Designing an antibody Fv against a MazG domain protein

The target is the NTP pyrophosphohydrolase MazG putative catalytic core domain-containing protein from Bacilli.

Target sequence: MEQLLQKIKALSEKEKKTLEQMVLKLTEEVGETSQAMLSYRQASGSEYKKLDLSDVKEECVDVILVALALFYKLSEDDNELQDVLSKKVDKWISVMT

Starting Fv, with VH and VL each numbered sequentially: VH: QVQLQESGPGLVKPSETLSLTCTVSGFPASKADIHWVRQAPGKGLEWLGVIKSNGDTNYNTPFTSRLTISVDTSKNQFSLKLSSVTAADTAVYYCARMYNYHLAHWGQGTLVTVSS VL: EIVLTQSPDFQSVTPKEKVTITCRASQSIDFFLHWYQQKPDQSPKLLIKHADLLESGIPSRFSGSGSGTDFTLTINSLEAEDAATYYCQQYQNGIMTFGQGTKLEIK

The predicted pose of the binder on its target:
Amino acid sequence: MEQLLQKIKALSEKEKKTLEQMVLKLTEEVGETSQAMLSYRQASGSEYKKLDLSDVKEECVDVILVALALFYKLSEDDNELQDVLSKKVDKWISVMT
Amino acid sequence: QVQLQESGPGLVKPSETLSLTCTVSGFPASKADIHWVRQAPGKGLEWLGVIKSNGDTNYNTPFTSRLTISVDTSKNQFSLKLSSVTAADTAVYYCARMYNYHLAHWGQGTLVTVSS
Amino acid sequence: EIVLTQSPDFQSVTPKEKVTITCRASQSIDFFLHWYQQKPDQSPKLLIKHADLLESGIPSRFSGSGSGTDFTLTINSLEAEDAATYYCQQYQNGIMTFGQGTKLEIK
């Protein structure tokens, strides 16, 4: 088991936000990802923000961390993430073909 | 409701094989990491080993040559076999489910006495 | 490989007193340390997970602290029913170890 995932699992049990607040936090992080991308690509109305590619990547990581924490908070099975992820990747492959 | 229950003979002769079953309910055996822990009378907890949900096993070093842990997912049952037992193997044997690296659910334990 | 050393091995305590039990790991285990209570003829019962998280249904007089190598279980205002043996536990790299136990008795 990767040590970072072990740490994220344990931190999710320490999370004080309610499930609803975690979903709102996820939405917030997706919005920040959108904001960073609009700035990086110089979209009209976003030029003043001066965010770059590293900011986009950082917000992607924040989305991943919140999503993992939410999943682990809901999960009752240490292996459930692997199982669900494998099935979703298989489905993605099948749709491409 | 997660439940675990150990069963097996309470008396085993020296040099023979100790064989125990852990019957689980409230979760599928294929999704569980199950640990075996024993406790000699008046002594502390001793970890024996684990069988992971993927079927992989890992055993505490003193037991690697004598211990086999297995699962029968169709019966929701785990098995422990400890070969070549001596009086030092007299203990209460527990099975327990690991979740997020701790053991929240334990069986009631079963005493196994090794005596001639 | 990780050895957990508890202190003390035994303690005779008066009701209503604060009790502190320590667990020291032979190398850093971050906050991956868990505490159990075992009463005579019973299975161990999870008290504290991940150093400081109280398990559901456990009285608030129990608390945990620490990280790295030094961990503490505290009972604020001991009750008679708390007479038991307490164990710490860790699981790293597929290997689980327990502390040797700390027995609490009522004076």
């Amino acid at each position: 088991m990767e040590q970072l995932l072990q740490k994220i699992k344990a931190l999710s049990e320490k999370e004080k936000k309610t499930l609803e607040q975690m979903v709102l936090k996820l939405t917030e992080e997706v919005g920040e990802t959108s904001q960073a991308m609009l700035s990086y690509r110089q979209a009209s109305g976003s030029e003043y923000k001066k965010l770059d590619l590293s900011d986009v990547k950082e917000e992607c990581v924040d989305v991943i961390l919140v999503a993992l924490a939410l999943f682990y908070k809901l999960s009752e099975d240490d292996n459930e993430l692997q199982d669900v992820l494998s099935k979703k990747v298989d489905k993605w492959i099948s749709v491409m073909t | 409701q997660v439940q675990l229950q150990e069963s097996g003979p309470g008396l085993v002769k020296p040099s023979e094989t100790l064989s125990l079953t852990c019957t689980v309910s409230g979760f599928p055996a294929s999704k569980a990491d199950i640990h075996w822990v024993r406790q000699a009378p008046g002594k502390g907890l001793e970890w024996l080993g684990v069988i992971k949900s993927n079927g992989d096993t890992n055993y505490n070093t003193p037991f690697t040559s004598r211990l086999t842990i297995s699962v029968d997912t169709s019966k929701n049952q785990f098995s422990l076999k400890l070969s070549s037992v001596t009086a030092a193997d007299t203990a209460v044997y527990y099975c327990a489910r690991m979740y997020n690296y701790h053991l929240a659910h334990w069986g009631q334990g079963t005493l196994v006495t090794v005596s001639s | 490989e990780i050895v957990l050393t508890q202190s003390p091995d035994f303690q005779s305590v008066t009701p209503k007193e604060k009790v502190t039990i320590t667990c020291r790991a032979s190398q850093s285990i971050d906050f991956f340390l868990h505490w159990y209570q075992q009463k005579p003829d019973q299975s161990p019962k999870l008290l504290i997970k991940h150093a400081d998280l109280l398990e559901s249904g456990i009285p608030s007089r129990f608390s945990g602290s620490g990280s790295g190598t030094d961990f503490t279980l505290t009972i604020n205002s001991l009750e008679a029913e708390d007479a038991a043996t307490y164990y710490c536990q860790q699981y790293q790299n597929g290997i689980m170890t327990f502390g040797q136990g700390t027995k609490l008795e009522i004076k």

Every structure and binding outcome here is computed rather than measured.

The first step makes VH Y99R in CDR-H3. The tyrosine hydrogen-bonds to the backbone of target S75 and rests against target E76 and D78. Should the binder carry this substitution, its affinity is predicted to rise. Arginine keeps the backbone bond and the E76 contact and adds a salt bridge to D78, so a positive charge beside this acidic loop is the likely benefit. The variant becomes the template, the best design so far, on which the next step builds.

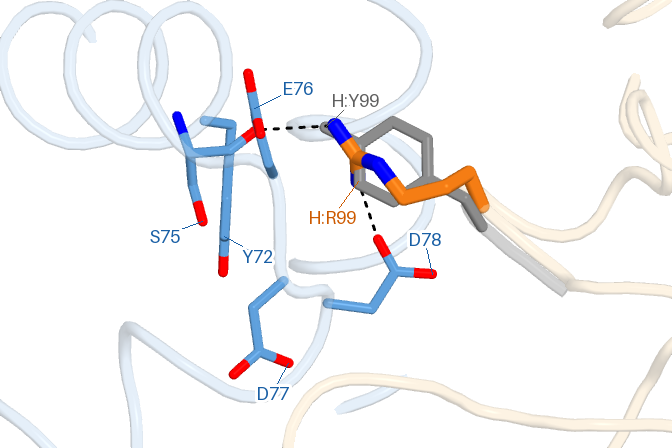
VH Y99R, with the old side chain in gray, the new one in orange, and target Y72 and S75 to D78 in blue. Only one of the repeated predictions is pictured each time, with dashes for its possible hydrogen bonds; the text counts only contacts that most of the models share.

Here VL K49R and L53Y are examined together. Framework residue VL K49 forms a salt bridge with target E13, and VL L53 in CDR-L2 lies against target E13 and K14. Predicted binding is greatly diminished by the pair. No reliable pose emerges, so the new contacts are unknown. Larger side chains may crowd the target helix, but neither can be blamed individually. The template stays.

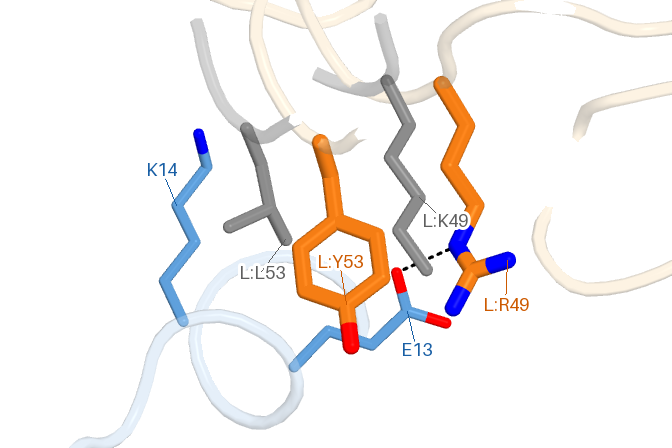
VL K49R and L53Y with target E13 and K14.

Next comes VH R99T, replacing the arginine that contacts target S75 and E76 and pairs with D78. This variant is flagged as probably looser than the template in the prediction. Threonine only grazes D78, and a new hydrogen bond from VL N93 to target Q3 does not compensate. The short, neutral side chain seems to give up the hold on the acidic loop with nothing nearby taking over. Arginine is retained.

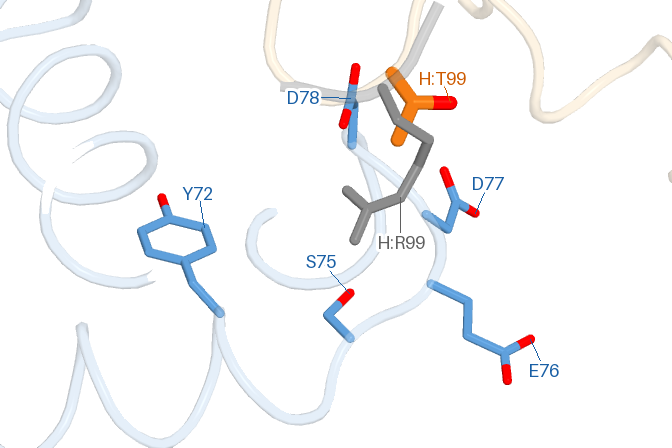
VH R99T with target Y72 and S75 to D78.

VL F32K changes a CDR-L1 phenylalanine that sits against target Q6, K7 and A10. In this variant, predicted recognition of the target is far poorer, and the complex cannot be placed with confidence. A plausible reason is that lysine brings a positive charge close to target K7, at a spot that suits a nonpolar group. The substitution is dropped.

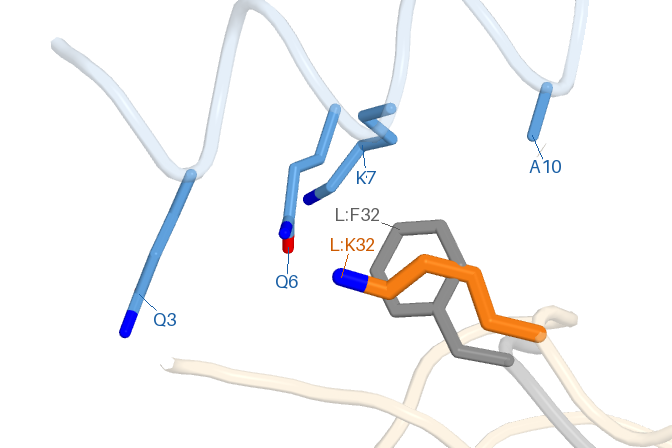
VL F32K with target Q3, Q6, K7 and A10.

The next step combines VL D52T in CDR-L2 with VL Y91A in CDR-L3. The aspartate makes a salt bridge to target K14, while the tyrosine just brushes target Q6. Per the model, the pair probably impairs recognition severely. There is no dependable structure to inspect. Losing the salt bridge could be responsible, as could removing a ring that may support the binder's own loops. Neither change is kept.

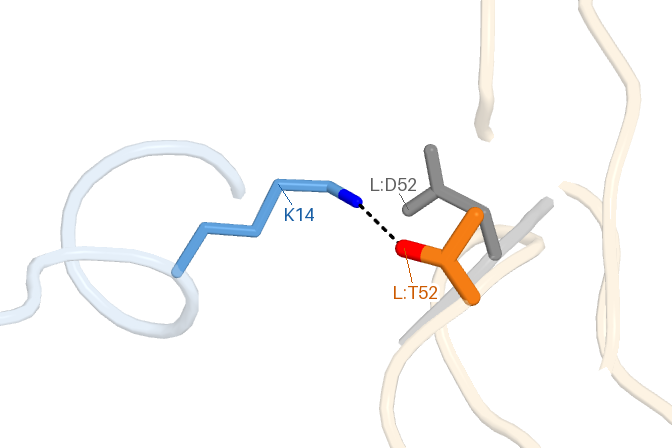
VL D52T with target K14.

VH S53H, VH Y101W and VL F31Y are now made together. VH S53 in CDR-H2 hydrogen-bonds to target N79. VH Y101 touches target Q6 and K9 and hydrogen-bonds to the latter, and VL F31 covers target K7, A10, L11 and K14. Should the binder carry all three, its affinity is expected to fall sharply. The prediction settles on no convincing pose. Each replacement is larger, which suggests crowding, though its location is unknown. The template is unchanged.

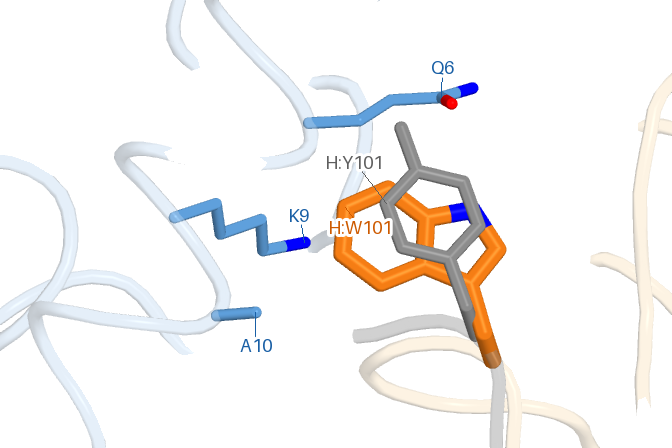
VH Y101W with target Q6, K9 and A10.

Here VL F32L is examined, returning to the ring that meets target Q6, K7 and A10. Modelled binding is enhanced by it. Leucine keeps only the Q6 contact, and VL N93 gains a hydrogen bond to target Q3. Read alongside the lysine result, this suggests that the position prefers a nonpolar side chain, and that a smaller one may let neighboring residues settle better. VL L32 joins the template.

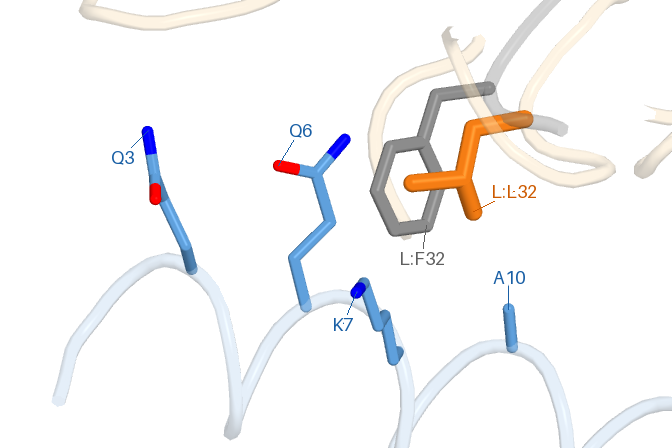
VL F32L with target Q3, Q6, K7 and A10.

VL H50E alters a CDR-L2 histidine that lies against target A10, E13 and K14, hydrogen-bonding to E13 and, through its own backbone, to K14. The prediction flags it as probably looser than the template. Glutamate keeps the backbone bond but puts a negative charge next to E13. The hydrogen bond from VH H102 to E13 also disappears, as does the contact of VL L53 with K14. Repulsion is the likely cost in these surroundings, and the template keeps histidine.

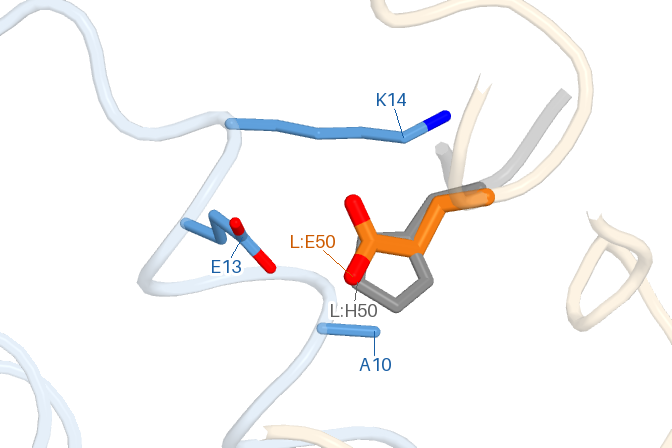
VL H50E with target A10, E13 and K14.

VL H50W replaces the same histidine, with its bonds to target E13 and K14. In this variant, computed recognition is intact, about level with the template. Tryptophan preserves both bonds and also reaches target Q6. VL F31 and L32 pick up contacts with target K7, but hydrogen bonds to target K9 and Q3 are lost elsewhere. Gains and losses appear to cancel, and the template stands.

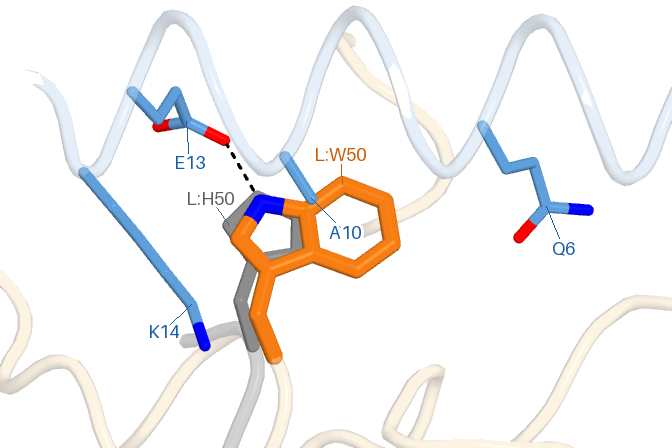
VL H50W with target Q6, A10, E13 and K14.

VL Q92Y changes a CDR-L3 glutamine that hardly reaches target Q3 and Q6. Per the model, it probably leaves recognition as it was. Tyrosine leans on Q3 and hydrogen-bonds to it, but such a bond at the edge of the site may be worth little more than one to water. It is not adopted.

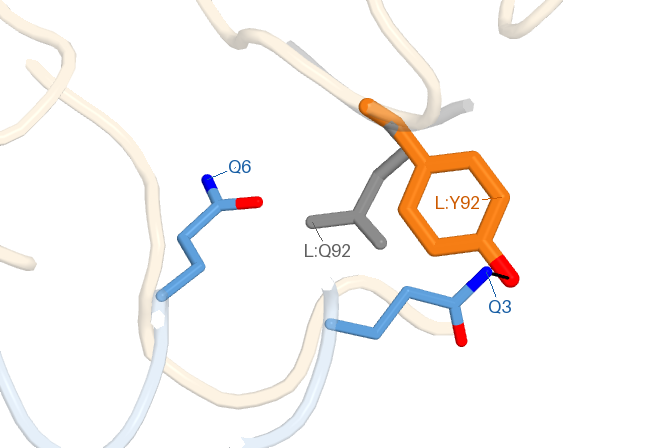
VL Q92Y with target Q3 and Q6.

VH M98Q, R99G and H102R arrive together in CDR-H3. The methionine skims target D78, the arginine forms a salt bridge with D78 and bonds to the backbone of target E76, and the histidine hydrogen-bonds to target E13. Should the binder carry this set, its affinity is predicted to rise.

VH Q98 now hydrogen-bonds to D78, VH R102 forms a salt bridge with E13, and VH G99 makes little contact. VH N100 gives up its bond to E13 but gains one to target K9 and a backbone-to-backbone bond with E76. VH Y101 loses its bond to K9, and VL L32 its contact with target Q6. Glycine may let the loop adjust while its neighbors take over the arginine's work, although no single substitution can be credited. All three enter the template.

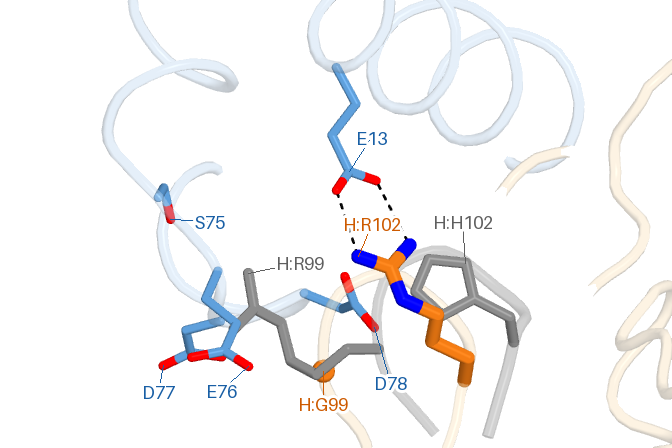
VH R99G and H102R with target E13 and S75 to D78.

Here VH N100K is examined. The asparagine hydrogen-bonds to target K9, touches E13 and E76, and uses its backbone to bond with E76 and D78. Predicted binding is diminished by the change. Lysine gains a salt bridge to E13 and keeps the D78 bond, but the bonds to K9 and E76 are gone. The asparagine's network seems to be worth more than another charge pair, so it stays.

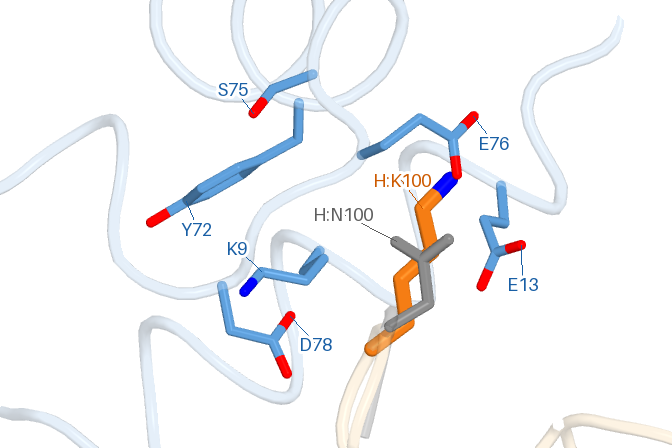
VH N100K with target K9, E13, E76, D78 and nearby residues.

The next step pairs VH S53N with VL H50E. The serine hydrogen-bonds to target N79, while the histidine touches target A10 and bonds to E13 and K14. The prediction flags the pair as probably tighter than the template. Asparagine rests against N79, and glutamate again sits near the like charge of E13. VL L53 gains contact with E13, and VH Y101 loses contact with target K9.

These contacts do not readily explain the gain. VH R102, absent when VL H50E was tried alone, may now offset the repulsion, or the asparagine may outweigh a continuing penalty. Both substitutions are carried forward.

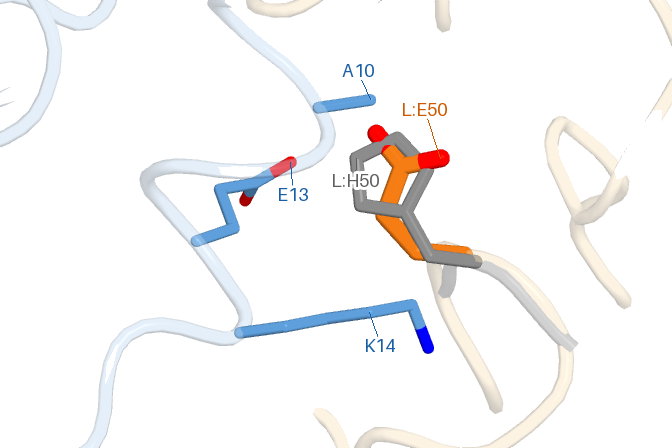
VL H50E beside target A10, E13 and K14.

VH P28S changes a CDR-H1 proline that has no consistent contact with the target. In this variant, predicted recognition is essentially unchanged. Serine makes no lasting contact either, which probably explains the indifference. The template keeps proline.

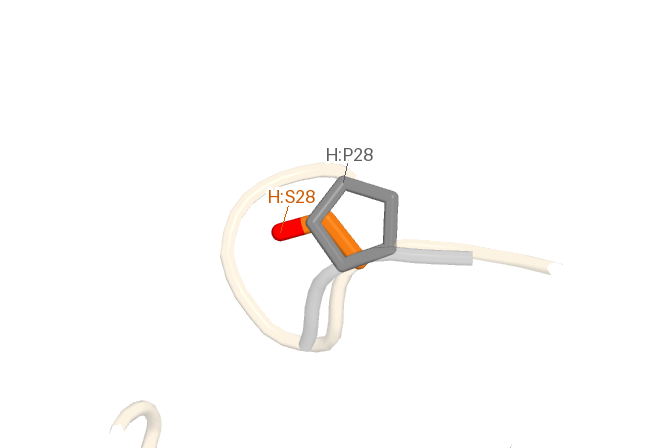
VH P28S, with no target residue near enough to be drawn.

VL Q92R revisits the glutamine that now only brushes target Q6. Per the model, it probably leaves recognition intact. Arginine hydrogen-bonds to target Q3, and VL D30 gains packing against target K7. As with tyrosine, reaching Q3 from here seems to add little, and glutamine remains.

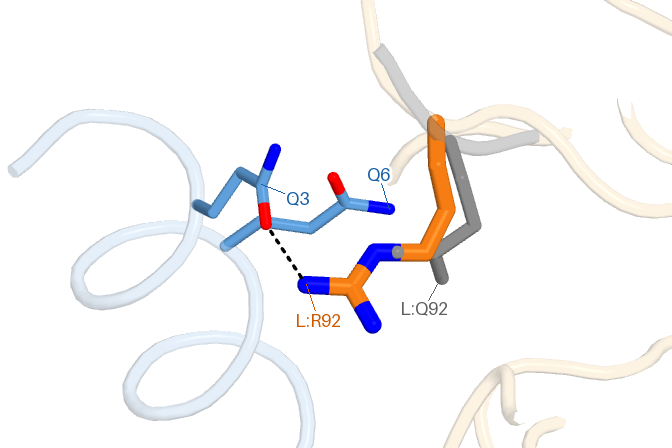
VL Q92R with target Q3 and Q6.

VH N53L replaces the asparagine lying against target N79. Should the binder carry it, its affinity is expected to fall. Leucine also lies against N79, so the contacts alone do not account for the difference. A polar amide may suit this polar partner better than a hydrocarbon of similar size. Asparagine is kept.

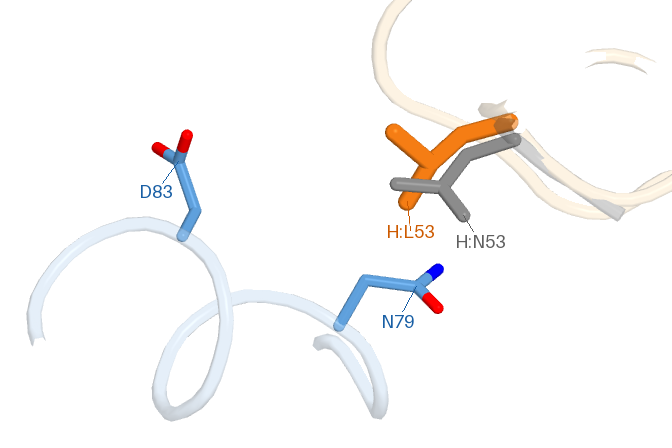
VH N53L with target N79 and D83.

The best design overall carries VH S53N, M98Q, Y99G and H102R with VL F32L and H50E. It is predicted to bind far better than the starting Fv, and its interface is modelled with confidence.

Final design: VH: QVQLQESGPGLVKPSETLSLTCTVSGFPASKADIHWVRQAPGKGLEWLGVIKNNGDTNYNTPFTSRLTISVDTSKNQFSLKLSSVTAADTAVYYCARQGNYRLAHWGQGTLVTVSS VL: EIVLTQSPDFQSVTPKEKVTITCRASQSIDFLLHWYQQKPDQSPKLLIKEADLLESGIPSRFSGSGSGTDFTLTINSLEAEDAATYYCQQYQNGIMTFGQGTKLEIK

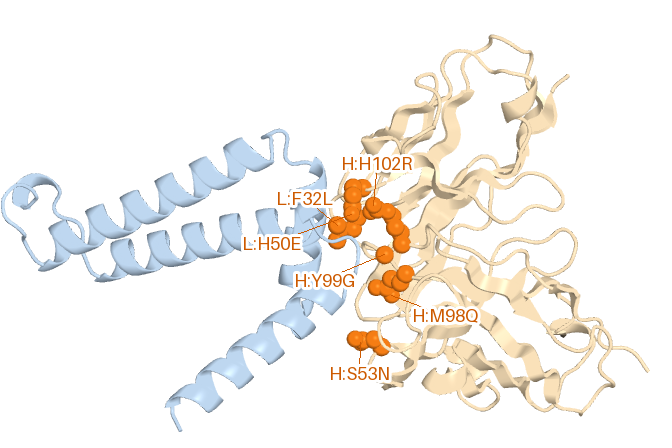
The final complex, with the target in pale blue, the binder in pale orange, and side chains that differ from the start as orange spheres.

The predictions favor a binder that holds both the target helix from Q3 to K14 and the acidic loop around E76 and D78. CDR-H3 spans the two, with an amide at VH 98 for D78, asparagine at VH 100 for K9 and the E76 backbone, tyrosine at VH 101 against Q6 and D78, and a positive charge at VH 102 for E13. At VH 99, arginine is favored over tyrosine or threonine, while glycine is supported only together with VH Q98 and R102. At VH 53, a modest polar side chain suits target N79.

Along the helix, the favored design keeps acids at VL 30 and 52 for target K7 and K14, nonpolar packing from VL F31 and L53, and leucine at VL 32. VL 50 depends on context: histidine and tryptophan fare alike, and glutamate is favored only in a design that also has VH N53 and the revised CDR-H3. The changes tried at VH 28 and VL 92 offer little.

The predictions argue against lysine at VL 32 or VH 100, threonine at VH 99 and leucine at VH 53. They also disfavor enlarging several interface residues at once, or removing VL D52 and Y91 together.